# Mutating a nanobody against RimM

The target was the PRC barrel domain of ribosome maturation factor RimM from Xanthomonas campestris pv. campestris.

Target sequence: PDEYYWVDLEGLQVETVEGVKLGTVSHLFSTGSNDVVVVRGDRERMIPFVLPEYVKSVDFEANLIVVDWDPDF

Starting nanobody, numbered sequentially along the chain: QWQLVESGGGLVQAGGSLRLSCTASGFTSSDIWWGWYRQTAGNEREWVAFIFSDGGTYYADSVKGRFTISRDNAKNTVYLQMNSLKPEDTAVYYCAAKEARPGSRGHWGQGTPVTVSS

Modelled complex:
Amino acid sequence: PDEYYWVDLEGLQVETVEGVKLGTVSHLFSTGSNDVVVVRGDRERMIPFVLPEYVKSVDFEANLIVVDWDPDF
Amino acid sequence: QWQLVESGGGLVQAGGSLRLSCTASGFTSSDIWWGWYRQTAGNEREWVAFIFSDGGTYYADSVKGRFTISRDNAKNTVYLQMNSLKPEDTAVYYCAAKEARPGSRGHWGQGTPVTVSS
């Protein structure tokens, strides 16, 4: 299936679609209606883990997640 | 265009409490993520607490059990109740909001200073 085990996402690099490096995945959590990925870099960011709207790709070979997210938020 | 206005900051003794408020105008979406950030001199802004569009909350470890975020959608207002304040909580506190949709930008207030004296 197209589901991801959350533990497999920990440590992956995260960049925006513009190429801004945000850091690495720390963990995920659920708010009940949203899955959220916590990314640690210069600071922590919380990004909806929702494909394809916010998360554009998850590439385990490249160790990379690409997100559509405002890097200043 | 969005405007966010914080209030409620000030000087308080360690162990004391403050309640911050942030009122937003210029938006029409009900699907909004709200947050509080803080910034000390010479450091990046750090997140403190978020409240998501479904009402779920998430807190930085340094404030869990002491701070509570809440919102009043009818007033377009988010609150941060800060209890058991410590000198390390001294910072400028910023309200932030973002529509929960792709391509949206975050919006920030001008900040409200909080000083916790020992």
């Amino acid at each position: 299936p197209d589901e991801y085990y959350w533990v497999d996402l920990e440590g992956l690099q995260v960049e925006t679609v513009e190429g801004v490096k945000l850091g690495t995945v720390s963990h995920l959590f659920s708010t009940g209606s949203n899955d959220v990925v916590v990314v640690r870099g210069d600071r922590e960011r919380m990004i909806p883990f929702v494909l394809p709207e916010y998360v554009k790709s998850v590439d385990f070979e490249a160790n990379l997640i690409v997100v559509d997210w405002d890097p200043d938020f | 265009q969005w405007q966010l206005v914080e209030s409620g900051g000030g000087l308080v003794q360690a162990g004391g409490s403050l309640r911050l408020s942030c009122t937003a105008s210029g938006f029409t979406s009900s699907d909004i993520w709200w947050g509080w950030y803080r910034q000390t001199a010479g450091n990046e802004r750090e997140w403190v607490a978020f409240i998501f569009s479904d009402g779920g909350t998430y807190y930085a470890d340094s404030v869990k059990g002491r701070f509570t975020i809440s919102r009043d959608n009818a007033k377009n207002t988010v609150y941060l109740q800060m209890n058991s304040l410590k000198p390390e909580d001294t910072a400028v506190y910023y309200c932030a909001a973002k529509e929960a949709r792709p391509g949206s930008r975050g919006h920030w207030g001008q900040g409200t200073p909080v000083t916790v004296s020992s």

All structures and binding effects here were computed, and none was measured experimentally.

## Round 1: glutamate in place of Trp33

The Glu33 variant was predicted to bind the target better, and it was kept. In CDR1, tryptophan had rested against the target's Pro48 and Trp69, whereas glutamate only grazed those residues and Phe73. These lighter contacts did not explain the gain.

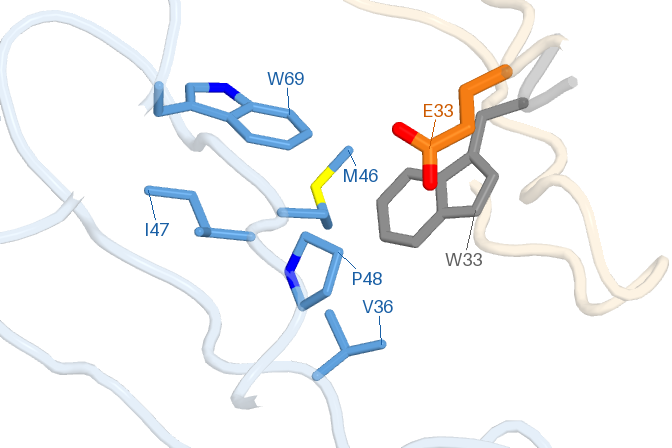
Glutamate (orange) in place of Trp33 (gray), with target residues in blue, including Pro48 and Trp69. Dashes in these pictures mark polar contacts in a single prediction; the text goes by what most predictions agree on, which may be fewer bonds.

## Round 2: lysine in place of Arg105

In the model, the Lys105 variant engaged the target about as strongly as the best design so far did. This CDR3 arginine had skimmed the target's Asp70, and lysine settled against it. Both are positive, which may be why little changed. Arginine stayed.

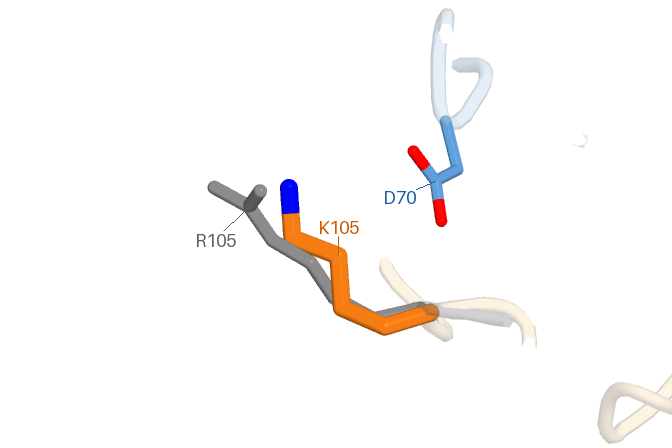
Lysine in place of Arg105, with target Asp70.

## Round 3: lysine in place of Ser104

If lysine replaced Ser104, the prediction went, the binder would bind about equally well. Either CDR3 residue only brushed the target's Asp70, so the added charge apparently found no partner. Serine stayed.

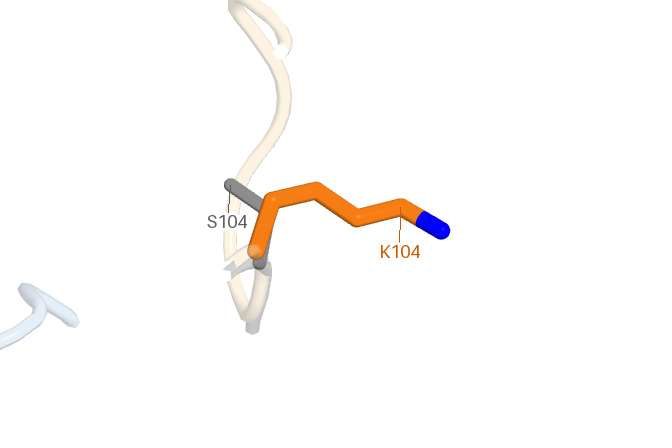
Lysine in place of Ser104, with no target residue near enough to draw.

## Round 4: methionine in place of Tyr58

The computed verdict on Met58 was a probable impairment. In CDR2, tyrosine had covered the target's Phe29, Val38 and Met46 and hydrogen-bonded to its His27. Methionine kept the hydrophobic contacts but lost the bond, and binder Phe52 came away from target Met46. Either loss could have mattered, and tyrosine stayed.

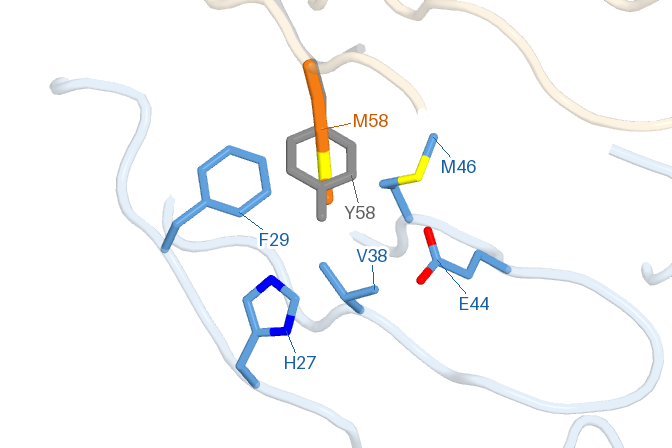
Methionine in place of Tyr58, with target His27, Phe29, Val38 and Met46.

## Round 5: arginine in place of Tyr58, proline in place of Arg101

This variant showed far poorer predicted binding and was dropped. It could not be placed reliably on the target. Arginine may have brought charge to a hydrophobic patch, while proline may have distorted CDR3, where the Arg101 backbone had hydrogen-bonded to target Tyr54.

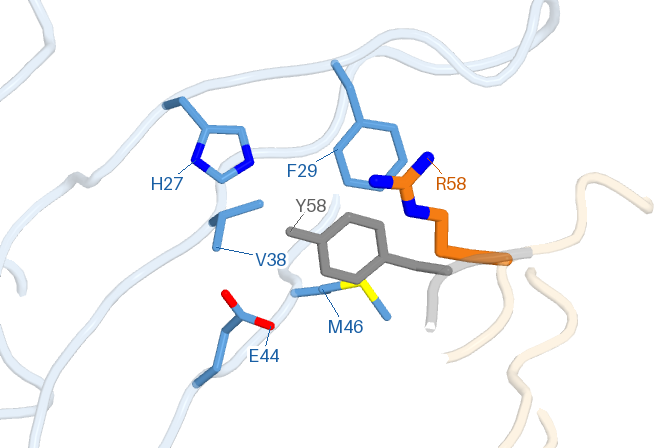
Arginine in place of Tyr58, with target His27, Phe29 and Met46.

## Round 6: proline in place of Phe52

The Pro52 variant was predicted to bind far worse, with no dependable position on the target. In CDR2, phenylalanine had spanned the target's Phe29, Thr31, Val36 and Met46. Proline probably could not fill that space, and it was discarded.

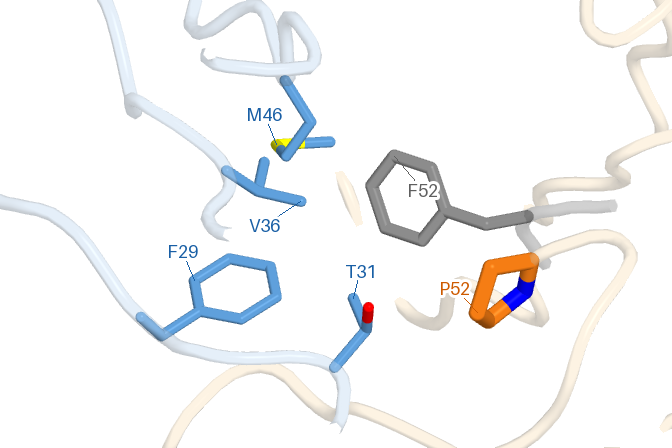
Proline in place of Phe52, with target Phe29, Thr31, Val36 and Met46.

## Round 7: leucine in place of Phe52

As modelled, the Leu52 variant engaged the target far less strongly than the best design so far did, and its placement was uncertain. Leucine is hydrophobic too, so this surface seemed to need the size or flatness of the ring. Phenylalanine stayed.

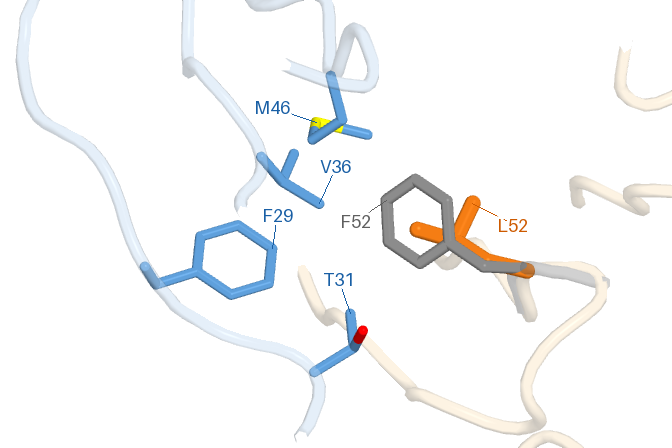
Leucine in place of Phe52, laid onto the earlier design's pose, with target Phe29, Thr31, Val36 and Met46.

## Round 8: valine in place of Thr57, aspartate in place of Gly106

If both mutations were made, the binder was expected to bind worse, so neither was kept. No trustworthy complex emerged. Thr57 in CDR2 had scarcely reached target Phe29, while the backbone of Gly106 in CDR3 had hydrogen-bonded to target Asp70. Repulsion between the aspartates was plausible, though not tested alone.

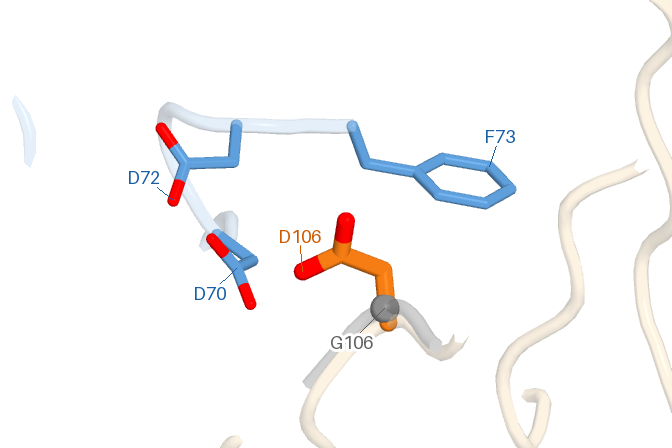
Aspartate in place of Gly106, with target Asp70, Asp72 and Phe73.

## Round 9: arginine in place of Tyr58, alanine in place of Gly106

The prediction for this pair was a probable impairment, and it was dropped. Alanine preserved the backbone bond to target Asp70 and added contact with target Phe73. Arginine still lay on the target's Phe29 and Met46 but lost its His27 and Val38, making arginine the likelier cause.

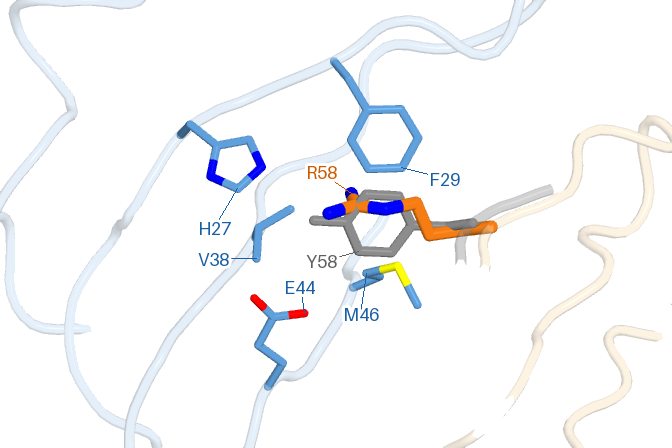
Arginine in place of Tyr58, with target His27, Phe29, Val38 and Met46.

## Round 10: tyrosine in place of Phe50, tryptophan in place of Ala96

This variant showed far poorer computed binding and was set aside, its placement unresolved. Phe50 in CDR2 and Ala96 in CDR3 had both pressed on target Phe73, and the former also on target Met46. Enlarging both may have crowded that space.

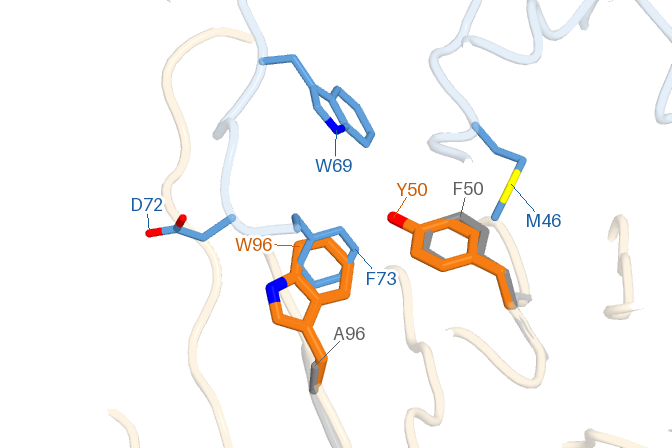
Tyrosine in place of Phe50 and tryptophan in place of Ala96, laid onto the earlier design's pose, with target Met46 and Phe73.

## Round 11: methionine in place of both Tyr58 and Lys98

The double methionine variant was predicted to bind better and became the best design so far. Met58 lay on the target's Phe29, Val36 and Met46. In CDR3, Met98 met the target's Trp69 and Phe73 as lysine had, but without a charge beside those rings.

Elsewhere, binder Glu33 gained a hydrogen bond to target Tyr54 and contact with target Phe73. Binder Phe52 traded the target's Phe29 and Met46 for Pro48, and binder Trp47 stopped leaning on target Glu44. Since Met58 alone had fared worse, Met98 seemed to help, perhaps only in combination.

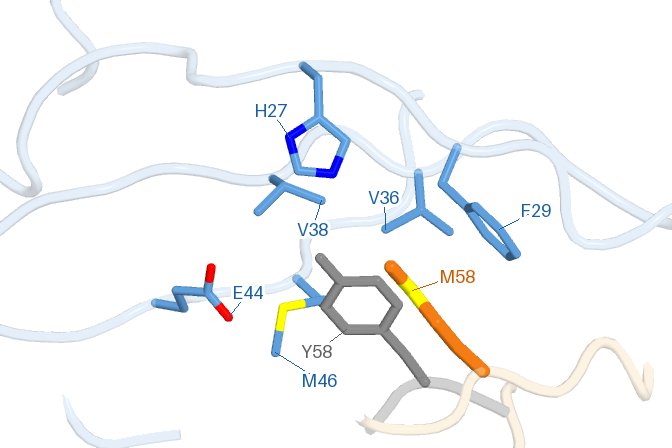
Methionine in place of Tyr58, with target Phe29, Val36 and Met46.

## Round 12: glutamine in place of Phe52, histidine in place of Pro102

In the model, this variant engaged the target far less strongly than the best design so far did. It had no reliable placement and was dropped. Phe52 had covered the target's Thr31, Val36 and Pro48, while Pro102 in CDR3 had only grazed its Glu53 and Asp68. Losing the ring was again the likelier problem.

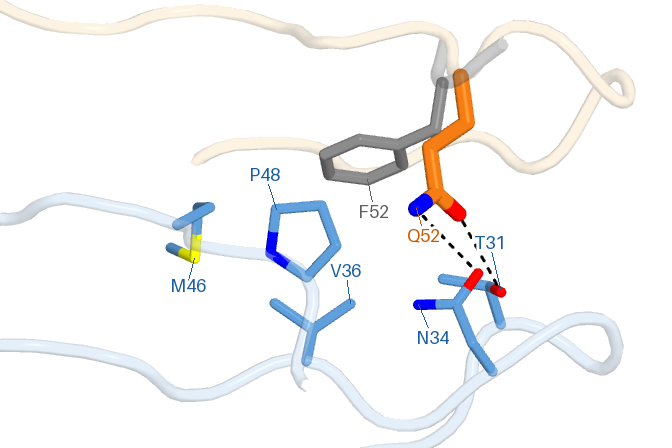
Glutamine in place of Phe52, with target Thr31, Val36 and Pro48.

## Round 13: methionine in place of Ala97, lysine in place of Arg105

If these CDR3 mutations were made, the binder was expected to bind far worse, so neither was kept. Position 97 hardly reached target Phe73 either way, but binder Glu33 lost its contact there. Arg105 by now formed a salt bridge with target Asp70, which lysine did not maintain. That might explain the contrast with round 2, though methionine's bulk could also have contributed.

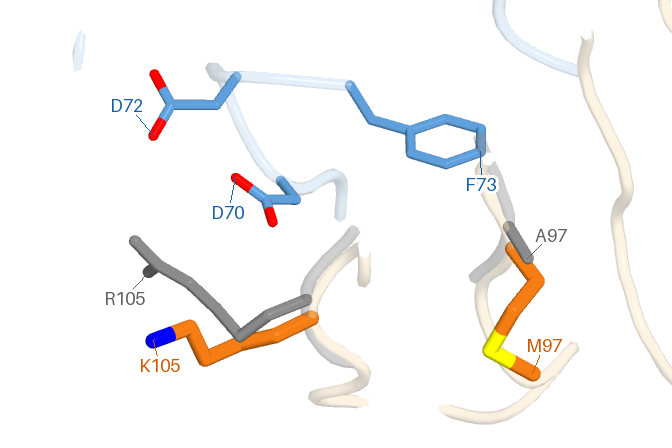
Lysine in place of Arg105 and methionine in place of Ala97, with target Asp70, Asp72 and Phe73.

## Round 14: serine in place of Asp54

The computed verdict on Ser54 was a probable improvement, a large one, and it was kept. Like aspartate, this CDR2 serine sat against the target's Ser33 and Asn34 and hydrogen-bonded to the latter, which binder Phe52 now also reached. Keeping the bond while shedding a negative charge may have suited this acidic target.

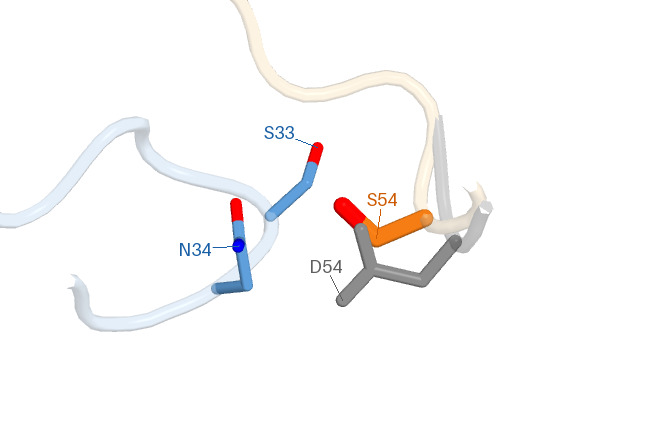
Serine in place of Asp54, with target Ser33 and Asn34.

## Round 15: lysine in place of Met98

The Lys98 variant showed essentially unchanged predicted binding, and methionine stayed. Both residues lay against the target's Trp69 and Phe73, although with lysine the framework's Trp108 lost the target's Asp72 and Phe73. Methionine was apparently dispensable in this background.

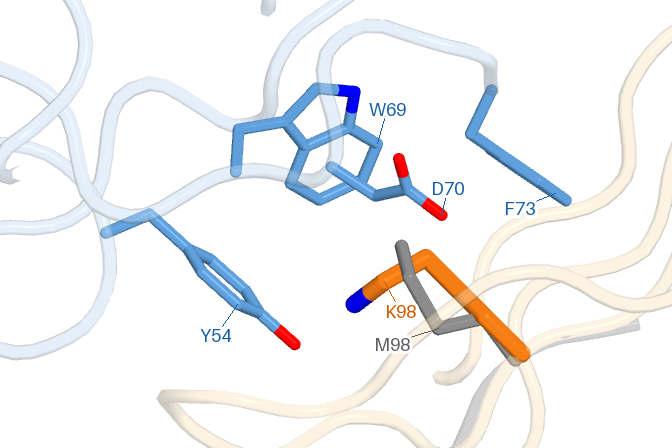
Lysine in place of Met98, with target Trp69 and Phe73.

## Round 16: valine in place of Phe50, lysine in place of Ser104

This variant was predicted to bind better, and both mutations were kept. Valine largely withdrew from target Met46. Where serine had only brushed target Asp70, lysine formed a salt bridge and a backbone hydrogen bond with target Asp68. It also hydrogen-bonded to the backbone of target Glu53 and lay along the target's Tyr54 and Trp69.

The binder's Glu33 gained packing against target Tyr54, its Ser53 hydrogen-bonded to that tyrosine, and its Phe52 regained target Met46. Lys104 alone had made little difference in round 3, so valine or the intervening mutations may have let it reach these partners.

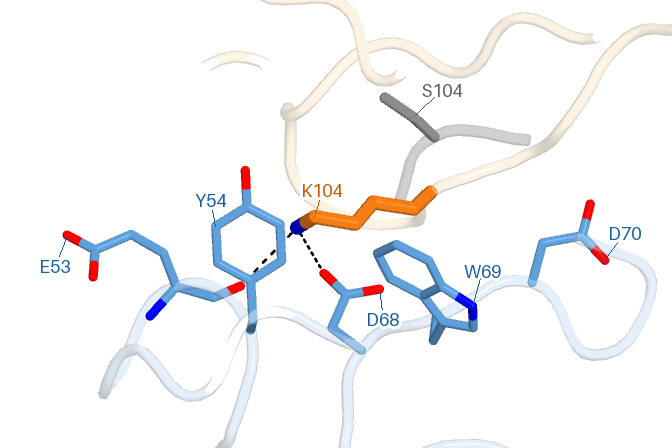
Lysine in place of Ser104, with target Glu53, Tyr54, Asp68 and Trp69.

## Round 17: aspartate in place of Ser54, lysine in place of Met98

As computed, this variant engaged the target far less strongly than the best design so far did. It could not be positioned with confidence and was dropped. Ser54 had bonded to target Asn34, and Met98 had rested on the target's Trp69 and Phe73. Rounds 14 and 15 pointed to the returning aspartate as the likelier cause.

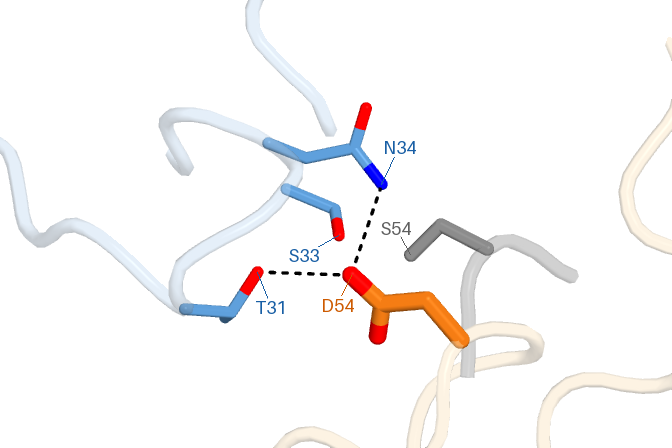
Aspartate in place of Ser54, with target Thr31, Ser33 and Asn34.

## The final design

The overall best came from round 16 and was predicted to bind far better than the start, with a confidently modelled interface. It carried Glu33, Val50, Ser54, Met58, Met98 and Lys104.

Final sequence: QWQLVESGGGLVQAGGSLRLSCTASGFTSSDIEWGWYRQTAGNEREWVAVIFSSGGTMYADSVKGRFTISRDNAKNTVYLQMNSLKPEDTAVYYCAAMEARPGKRGHWGQGTPVTVSS

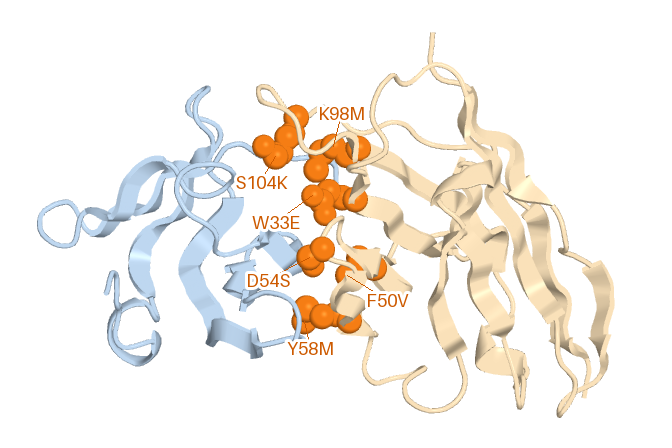
The final complex, with the target pale blue, the binder pale orange and side chains that differ from the start as orange spheres.

## What this target wanted from a binder

Over the target's strands, the predictions favored hydrophobic cover. The binder's aromatic Phe52 lay on the target's Val36, Met46 and Pro48, and an uncharged residue at binder position 58 covered target Phe29. Methionine served there only alongside other mutations. Around the target's Trp69 and Phe73, the favored binder had a small Ala96, a long side chain at 98 and Trp108.

At the target's loops, the predictions favored polar partners: a neutral Ser54 for target Asn34, Glu33 and Ser53 for target Tyr54, Lys104 for target Asp68 where it could reach, and the Gly106 backbone for target Asp70.

They argued against replacing the binder's Phe52 or restoring its Asp54. Less certainly, since these came only in pairs, they disfavored Arg58, Asp106 and extra bulk at binder positions 96 and 97.